# Mutations in an antibody Fv against an L-amino acid ligase C-terminal domain

The target is an L-amino acid ligase C-terminal domain-containing protein from an unclassified *Mesorhizobium*. All structures and outcomes below are computational predictions; none was measured in an assay.

Target sequence: MRRSHSQTAVARFLVPDREGTLDWIGGDNRAAAVSGVAEVKLYLEPKTPIVRNGDTGDLIGYVIAASPTRARADAILQRAVGLIDWSITPFST

Starting VH and VL, each numbered sequentially along its chain: VH: EVQLVESGGGLVQPGGSLRLSCAASGFTISDTFMHWVRQAPGKGLEWVGLIMLDDGKTIYDPKFQDRATISADNSKNTAYLQMNSLRAEDTAVYYCARGYGNRLDYWGQGTLVTVSS VL: DIQMTQSPSSLSASVGDRVTITCRASRDIKWYVNWYQQKPGKAPKVLIYYADRLEEGVPSRFSGSGSGTDYTLTISSLQPEDFATYYCLQDPTLIATFGQGTKVEIK

This is the structural model for those sequences.
Amino acid sequence: MRRSHSQTAVARFLVPDREGTLDWIGGDNRAAAVSGVAEVKLYLEPKTPIVRNGDTGDLIGYVIAASPTRARADAILQRAVGLIDWSITPFST
Amino acid sequence: EVQLVESGGGLVQPGGSLRLSCAASGFTISDTFMHWVRQAPGKGLEWVGLIMLDDGKTIYDPKFQDRATISADNSKNTAYLQMNSLRAEDTAVYYCARGYGNRLDYWGQGTLVTVSS
Amino acid sequence: DIQMTQSPSSLSASVGDRVTITCRASRDIKWYVNWYQQKPGKAPKVLIYYADRLEEGVPSRFSGSGSGTDYTLTISSLQPEDFATYYCLQDPTLIATFGQGTKVEIK
Repeated sequence: MRRSHSQTAVARFLVPDREGTLDWIGGDNRAAAVSGVAEVKLYLEPKTPIVRNGDTGDLIGYVIAASPTRARADAILQRAVGLIDWSITPFST
Repeated sequence: EVQLVESGGGLVQPGGSLRLSCAASGFTISDTFMHWVRQAPGKGLEWVGLIMLDDGKTIYDPKFQDRATISADNSKNTAYLQMNSLRAEDTAVYYCARGYGNRLDYWGQGTLVTVSS
Repeated sequence: DIQMTQSPSSLSASVGDRVTITCRASRDIKWYVNWYQQKPGKAPKVLIYYADRLEEGVPSRFSGSGSGTDYTLTISSLQPEDFATYYCLQDPTLIATFGQGTKVEIK
């Protein structure tokens, strides 16, 4: 059983860099397939407004990776997050 | 310029194997996914599987899981498809396609495999 | 094991017509739909990815829409070069499935 050996889990929130309409988001399917990724969760769907009001509504989602060592878990996490991309159009033009 | 060239097609006996190559140029395949898709004459597209080129992980349509092997040699910028236990319904043009940005953005021209007695 | 049902299987239309092609999945595919064009004797070419994103270099008369289980490719004004077969593809789990295809004939 692999859980009887030490496992280190690392998480990262997907944080938008601005307010606006989330035009599209993708790559969570590819991120979830990376070996060592335990979970990928998106909170938001495309065409959803992002407004910073200090709750989970202003986060896009998260990724969790796990590995026997912290360094490998971090590397897995970095790779998986790198496969996720999105576009935000600022409110009003 | 991105190009993909399949090779290794031809006539195969039932029960035999195919071994196809997909030579890539104009990009380094280790940063992308490589897919195999086939098309029987007069029929639609059928996805076979993919390889994630950075760590070699493969994913297959369950229909092919126990007789298909996708692999890659990043030093040759080449991906491979091997399928065993071939039957007449495996006659098809086999394409490789680059997976980038959640779509198949470049395709080879295909190589024909004919399975007949 | 997500099934895709693409319709119609074929259609005939005139230059300038608005054409719609639909794909229905057996479960929610969360905007993971791509559309491909294939001309006779050629490899497929991506038109739309992620349900409604136009691939660079593809004419703006092509558009995609939909959500949940139902997705649509639209050609707003059919051109002679649009004679081809069109396929949807779904891949929310990376295991991909093509629709059966729609042959568009210019009459």

1. Where VH Ile59Asn and VL Asp91Leu were made together, this binder's predicted affinity slipped badly, and neither mutation was kept. Ile59, in CDR-H2, had only grazed target Ala33. Asp91, in CDR-L3, had used its backbone to hydrogen-bond target Asn29. The mutant's modelled complex was too uncertain to show what replaced these contacts. Since leucine also has a backbone, loss of the aspartate side chain does not by itself account for the missing hydrogen bond, and the earlier contacts leave the size of the drop largely unexplained.

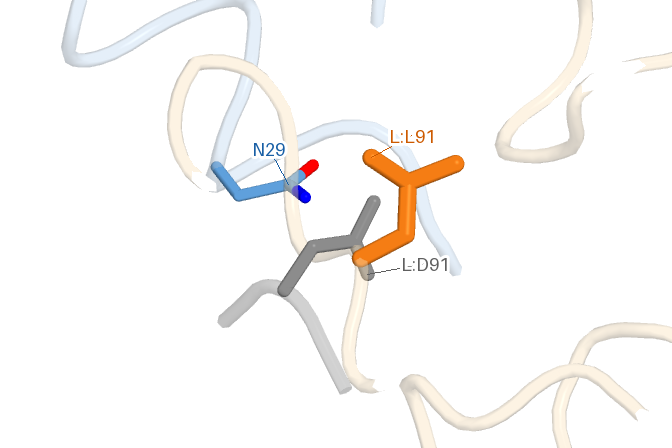
Close-up of VL Asp91Leu laid onto the earlier design's pose, with the old side chain in gray, the new one in orange and target Asn29 in blue. The close-ups each come from a single predicted structure, whose polar contacts are dashed; only those that persist from model to model count as bonds in the text.

2. If VH Asp55His and VL Pro92Gln were made, binding of this binder to the target would probably be severely compromised. The running best stayed as it was. Asp55, in CDR-H2, had formed a salt bridge with target Arg79, whereas Pro92, in CDR-L3, had made only slight contact with target Asn29. No reliable arrangement emerged for either new side chain. The likelier culprit is His55, which lacks aspartate's firm negative charge and so suits an arginine poorly, but the two mutations were not separated.

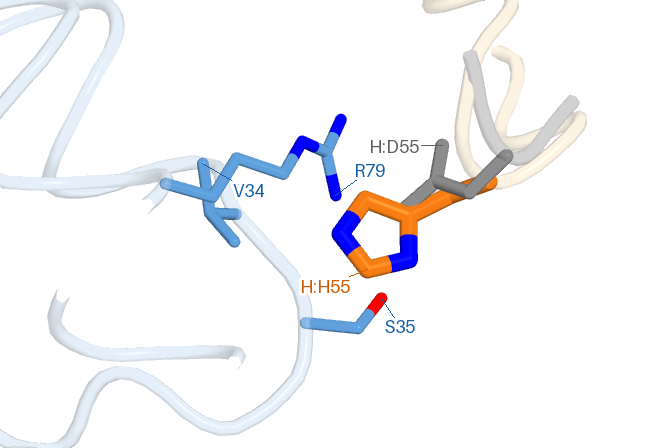
Close-up of VH Asp55His laid onto the earlier design's pose, with target Val34, Ser35 and Arg79.

3. Checked in silico, VH Gly99Leu with VL Tyr50Leu looked like a serious binder downgrade, and the mutant was dropped. Gly99, in CDR-H3, had no lasting contact with the target. Tyr50, in CDR-L2, lay against target Trp24 and Gly26, and its side chain hydrogen-bonded the backbone of Gly26. The model gave no trustworthy view of the new contacts. Leucine is greasy but has neither an aromatic ring nor a hydroxyl, so the change at position 50 may explain much of the loss; any share due to Leu99 remains open.

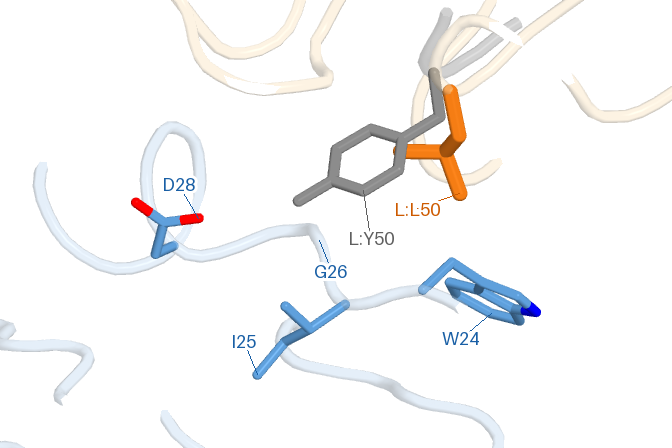
Close-up of VL Tyr50Leu laid onto the earlier design's pose, with target Trp24, Ile25, Gly26 and Asp28.

4. The variant with VH Asp55Glu and VH Gly99Glu was set against the running best, and its predicted binding to the target was found to be superior. Both mutations were carried forward. In CDR-H2, Glu55 kept the salt bridge with target Arg79 and added side-chain hydrogen bonds to Ser35, reaching both its side chain and its backbone. In CDR-H3, Glu99 put a salt bridge to target Arg30 where glycine had offered nothing. Elsewhere, VH Phe33 met target Leu83 and the backbone of VL Pro92 hydrogen-bonded Asn29, while VH Asn102 gave up its hydrogen bond to Asn29. Added acidic reach towards two arginines plausibly helped, though the mutations' shares are unknown.

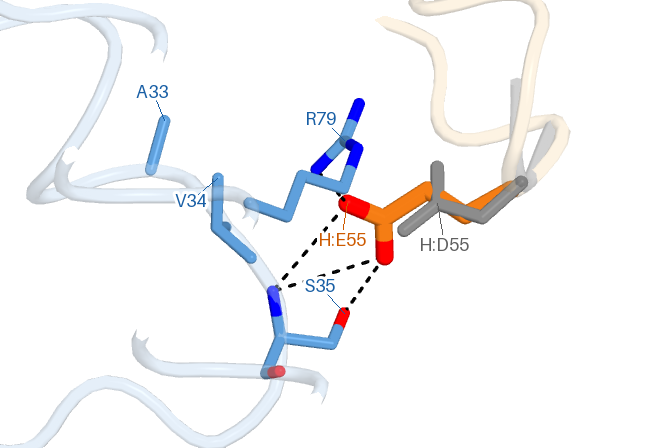
Close-up of VH Asp55Glu, with target Ala33, Val34, Ser35 and Arg79.

5. The variant with VL Tyr32Leu and VL Asp52Asn looked like a much worse binder than the running best in the predictions, so neither mutation was retained. Tyr32, in CDR-L1, had packed against target Asp28 and Asn29, and its side chain had hydrogen-bonded both residues as well as the backbone of Gly27 and Asp28. Asp52, in CDR-L2, had held target Lys47 through a salt bridge. The mutant's own contacts could not be modelled with confidence. Leucine cannot hydrogen-bond through its side chain and asparagine carries no charge, so either change could have contributed.

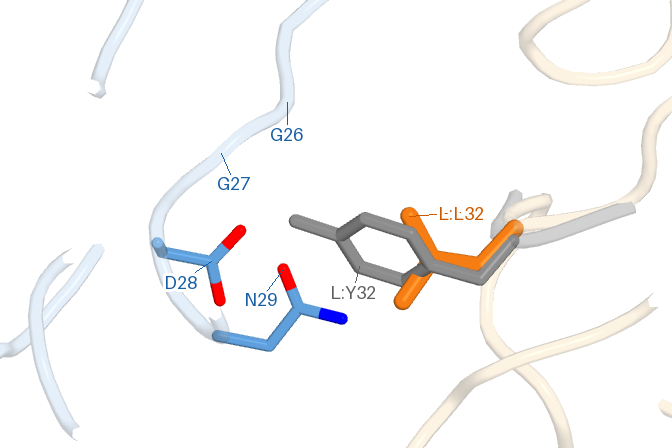
Close-up of VL Tyr32Leu laid onto the earlier design's pose, with target Gly26, Gly27, Asp28 and Asn29.

6. The short version for VH Asn102Leu with VL Tyr32Phe: likely much worse binding. The running best was unchanged. Asn102, in CDR-H3, had hydrogen-bonded and packed against target Arg30, and Tyr32 held the same polar network around Gly27, Asp28 and Asn29 as before. No dependable interface was predicted for the mutant. Phenylalanine keeps the aromatic ring but not the hydroxyl, and leucine removes a polar side chain, so lost hydrogen bonding is a reasonable suspicion at both positions.

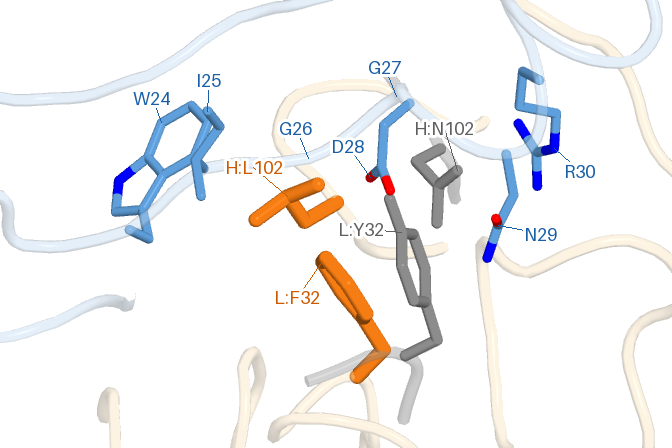
Close-up of VL Tyr32Phe and VH Asn102Leu, with target Trp24, Ile25, Gly26, Gly27, Asp28, Asn29 and Arg30.

7. Where VH Thr32Tyr and VH Leu53Ala were made, this binder's predicted affinity was preserved. With no gain to justify them, the mutations were not adopted. Thr32, in CDR-H1, and Leu53, in CDR-H2, had no steady contact with the target, and neither did their replacements. The one recorded shift was indirect: VH Phe33 no longer reached target Leu83. The near-neutral result probably reflects side chains that sat away from the contact surface.

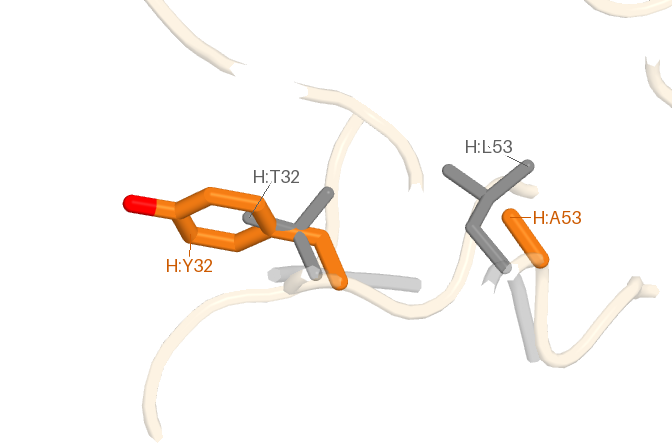
Close-up of VH Thr32Tyr and VH Leu53Ala, with no target residue near enough to be drawn.

8. If VH Met52Phe and VH Asp54Trp were made, binding of this binder to the target would probably be improved. Both CDR-H2 mutations joined the running best. Met52 had packed against target Ala33 and Val34; Phe52 kept only Ala33. Asp54 had a salt bridge with target Arg79, while Trp54 packed against Arg79 and Leu83 instead. VH Asp31 now formed a salt bridge with Arg79, so the arginine still had an acidic partner. VL Trp31 lost its contact with target Leu42. Extra aromatic surface beside Leu83 may explain the gain, but the two mutations were not tested apart.

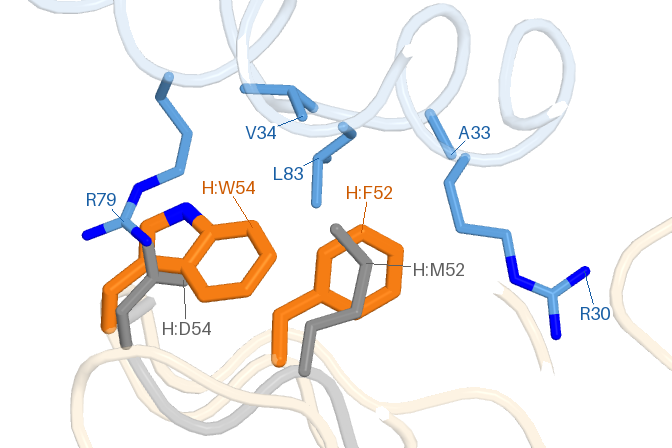
Close-up of VH Met52Phe and VH Asp54Trp, with target Arg30, Ala33, Val34, Arg79 and Leu83.

9. Checked in silico, VH Thr32Tyr with VH Gly101Thr looked like a binder downgrade, and the running best stood. Tyr32 now grazed target Arg79, while position 101, in CDR-H3, lacked steady contact before and after. The larger changes were around them. VH Asp31 lost its salt bridge with Arg79, VH Phe52 moved from target Ala33 to Val34, and VH Trp54 left Leu83 for Val34 and Ile76. The loss of the charged pair may have outweighed the new nonpolar contacts. Thr32Tyr had been neutral in an earlier background with a different partner, so its effect may depend on context.

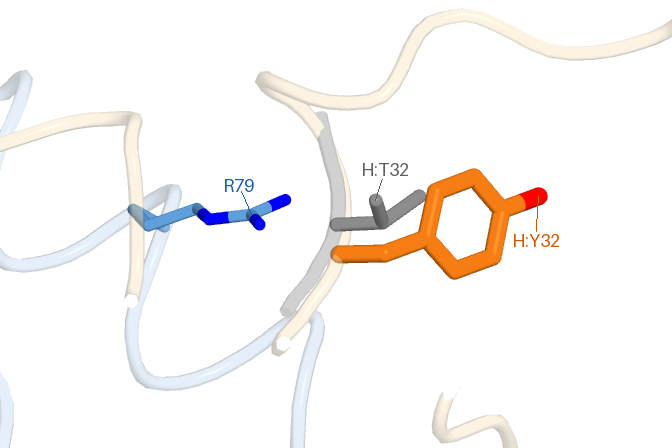
Close-up of VH Thr32Tyr, with target Arg79.

10. The variant with VH Gly101Thr and VL Arg53Lys was set against the running best, and its predicted binding to the target was found to be indistinguishable. It was not carried forward. Thr101 again made no steady contact. Arg53, in CDR-L2, had packed against target Trp24 while lying near the like-charged Lys47, and Lys53 preserved the Trp24 contact. VL Tyr32 also gained a side-chain hydrogen bond to the backbone of target Asn29. Retaining a long, positively charged side chain probably left this edge of the interface much as it was.

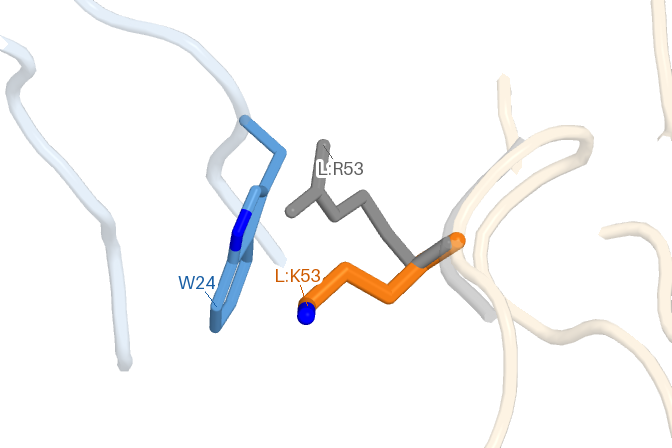
Close-up of VL Arg53Lys, with target Trp24.

11. The variant with VH Phe33Trp and VH Lys57Ile looked like a worse binder than the running best in the predictions, and it was set aside. Phe33, in CDR-H1, had packed against target Arg30 and Leu83; Trp33 kept only Arg30. Lys57, in CDR-H2, had hydrogen-bonded the backbone of target Ala33 through its side chain, whereas Ile57 could only pack there. VH Glu55 regained a salt bridge with target Arg79 and touched Val34, but VH Asp31 lost its own bridge to Arg79, Phe52 left Ala33 and Trp54 left Leu83. Losing lysine's polar group may have contributed, alongside the wider rearrangement.

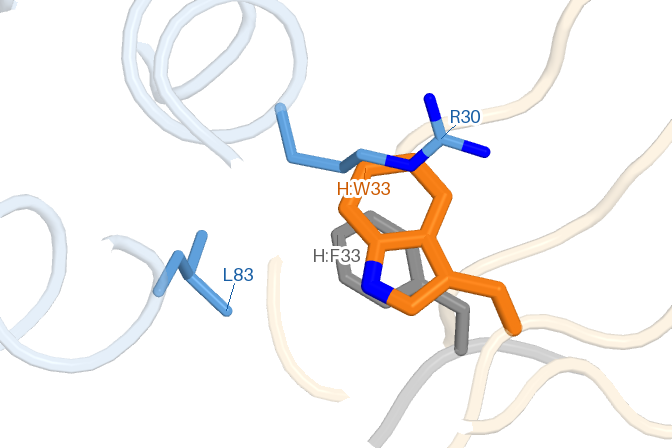
Close-up of VH Phe33Trp, with target Arg30 and Leu83.

12. The short version for VL Trp31Thr with VL Arg53Val: likely no change in binding. The running best kept its original residues at both positions. Trp31, in CDR-L1, had packed against target Ile25 and Pro46 and hydrogen-bonded the backbone of Ile25, yet Thr31 made no steady contact. Val53 still packed against target Trp24, without the positive charge that Arg53 had placed near Lys47. Relief from that like-charge proximity might have offset some of the lost tryptophan contact, but the model does not settle this.

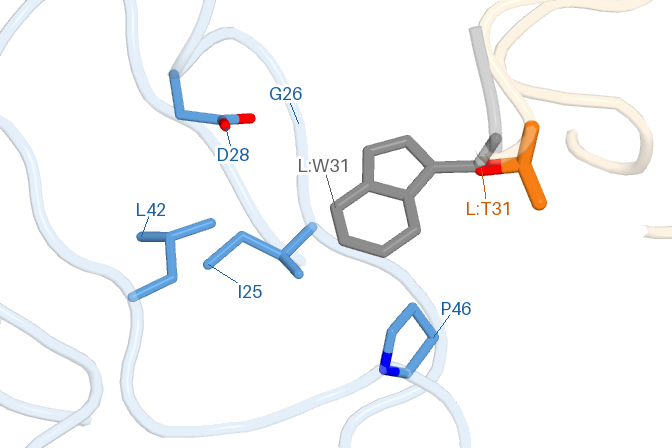
Close-up of VL Trp31Thr, with target Ile25, Gly26, Asp28, Leu42 and Pro46.

13. Where VH Asp31Ala and VH Glu99Ile were made, this binder's predicted affinity slipped badly, so both acidic residues stayed. Ala31 retained the backbone hydrogen bond to target Arg79 but not the side-chain salt bridge. Ile99 packed against target Arg30 in place of Glu99's salt bridge. VH Asn102 also stopped packing against Arg30, and VL Trp31 lost its contacts with Ile25. Removing two negative charges that faced arginines is the most direct explanation, although the pair does not show which loss mattered more.

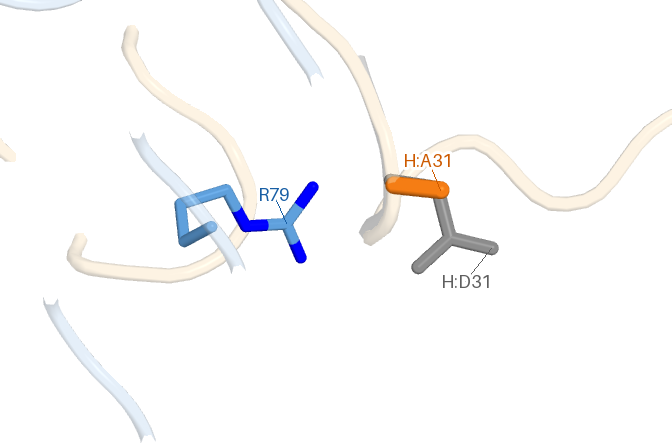
Close-up of VH Asp31Ala, with target Arg79.

14. If VL Tyr32Lys and VL Arg53His were made, binding of this binder to the target would probably be compromised. The mutant was not taken up. Lys32 formed a salt bridge with target Asp28 and still packed against Asn29, but tyrosine's hydrogen bonds to Gly27, Asp28 and Asn29 were gone. His53 kept packing against target Trp24 and added a hydrogen bond to it. Beyond these positions, VH Asn102 lost its contacts with Arg30 and VL Trp31 its hydrogen bond to Ile25. One charged pair apparently did not replace tyrosine's broader polar network.

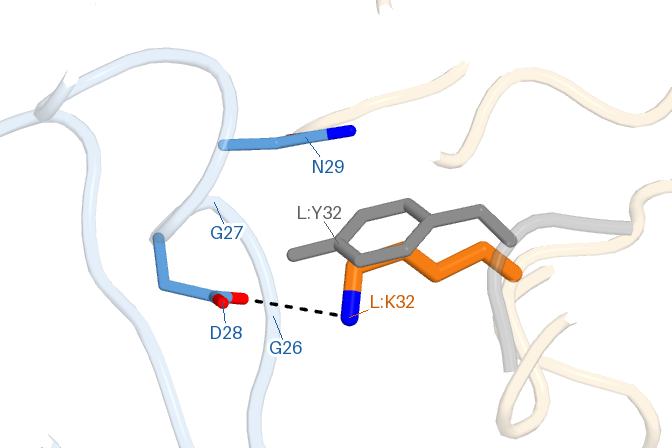
Close-up of VL Tyr32Lys, with target Gly26, Gly27, Asp28 and Asn29.

15. Checked in silico, VH Glu55Leu with VL Tyr50Gln looked like a major binder downgrade, and neither mutation was accepted. Glu55 had packed against target Ser35 and hydrogen-bonded both its side chain and its backbone. Tyr50 had packed against target Trp24 and Gly26, with a side-chain hydrogen bond to the backbone of Gly27. The mutant's interface was not resolved with any certainty. Leucine loses the acidic group and glutamine the aromatic ring, so both changes are plausible contributors.

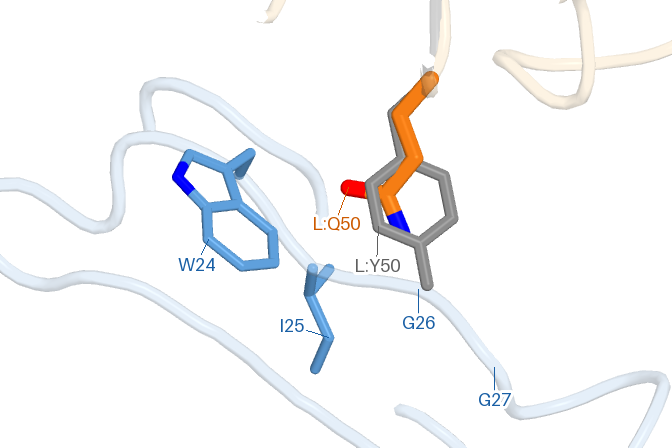
Close-up of VL Tyr50Gln laid onto the earlier design's pose, with target Trp24, Ile25, Gly26 and Gly27.

The overall best design by prediction carried VH Met52Phe, Asp54Trp, Asp55Glu and Gly99Glu, with VL unchanged.

Final VH and VL: VH: EVQLVESGGGLVQPGGSLRLSCAASGFTISDTFMHWVRQAPGKGLEWVGLIFLWEGKTIYDPKFQDRATISADNSKNTAYLQMNSLRAEDTAVYYCAREYGNRLDYWGQGTLVTVSS VL: DIQMTQSPSSLSASVGDRVTITCRASRDIKWYVNWYQQKPGKAPKVLIYYADRLEEGVPSRFSGSGSGTDYTLTISSLQPEDFATYYCLQDPTLIATFGQGTKVEIK

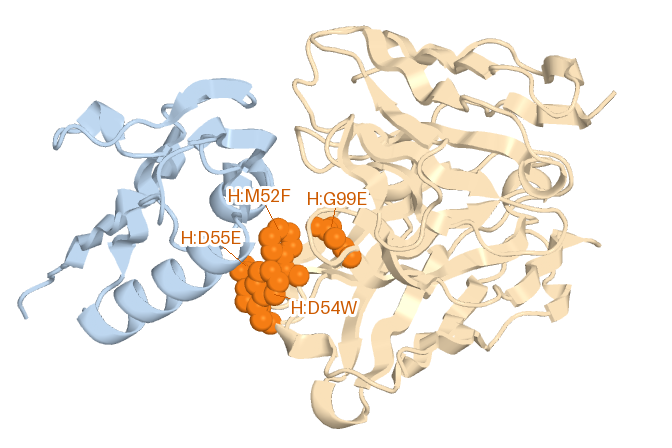
The whole final complex, with the target in pale blue, the binder in pale orange and the side chains that differ from the start as orange spheres.

What this target wants from a binder, as far as the predictions go, is acidic side chains on VH facing its arginines. They favor aspartate at VH 31 for Arg79, and glutamate at VH 99 for Arg30. At VH 55 they favor glutamate, which bonds Ser35 and can also reach Arg79; histidine and leucine there both appeared in much weaker mutants, though always with a second mutation. Next to these charges, aromatic residues at VH 33, 52 and 54 suit the surface formed by Ala33, Leu83 and the arginines. Phenylalanine looks preferable to tryptophan at VH 33, but that comparison also included the loss of Lys57, whose polar side chain is worth keeping.

On VL, tyrosine is the safest choice at positions 32 and 50. Leucine, phenylalanine and lysine at 32, and leucine and glutamine at 50, all came with weaker predicted binding, which suggests that ring and hydroxyl are both useful, although every case had a partner mutation. Asp52 pairs sensibly with Lys47, and VH Asn102 with Arg30, but neither was tested alone.

VL 31 and 53 appear more forgiving, as do VH 53 and 101. VH Thr32Tyr is less certain, since its outcome differed between backgrounds. The predictions advise most strongly against stripping acidic groups from the arginine-facing side of VH or replacing the two VL tyrosines.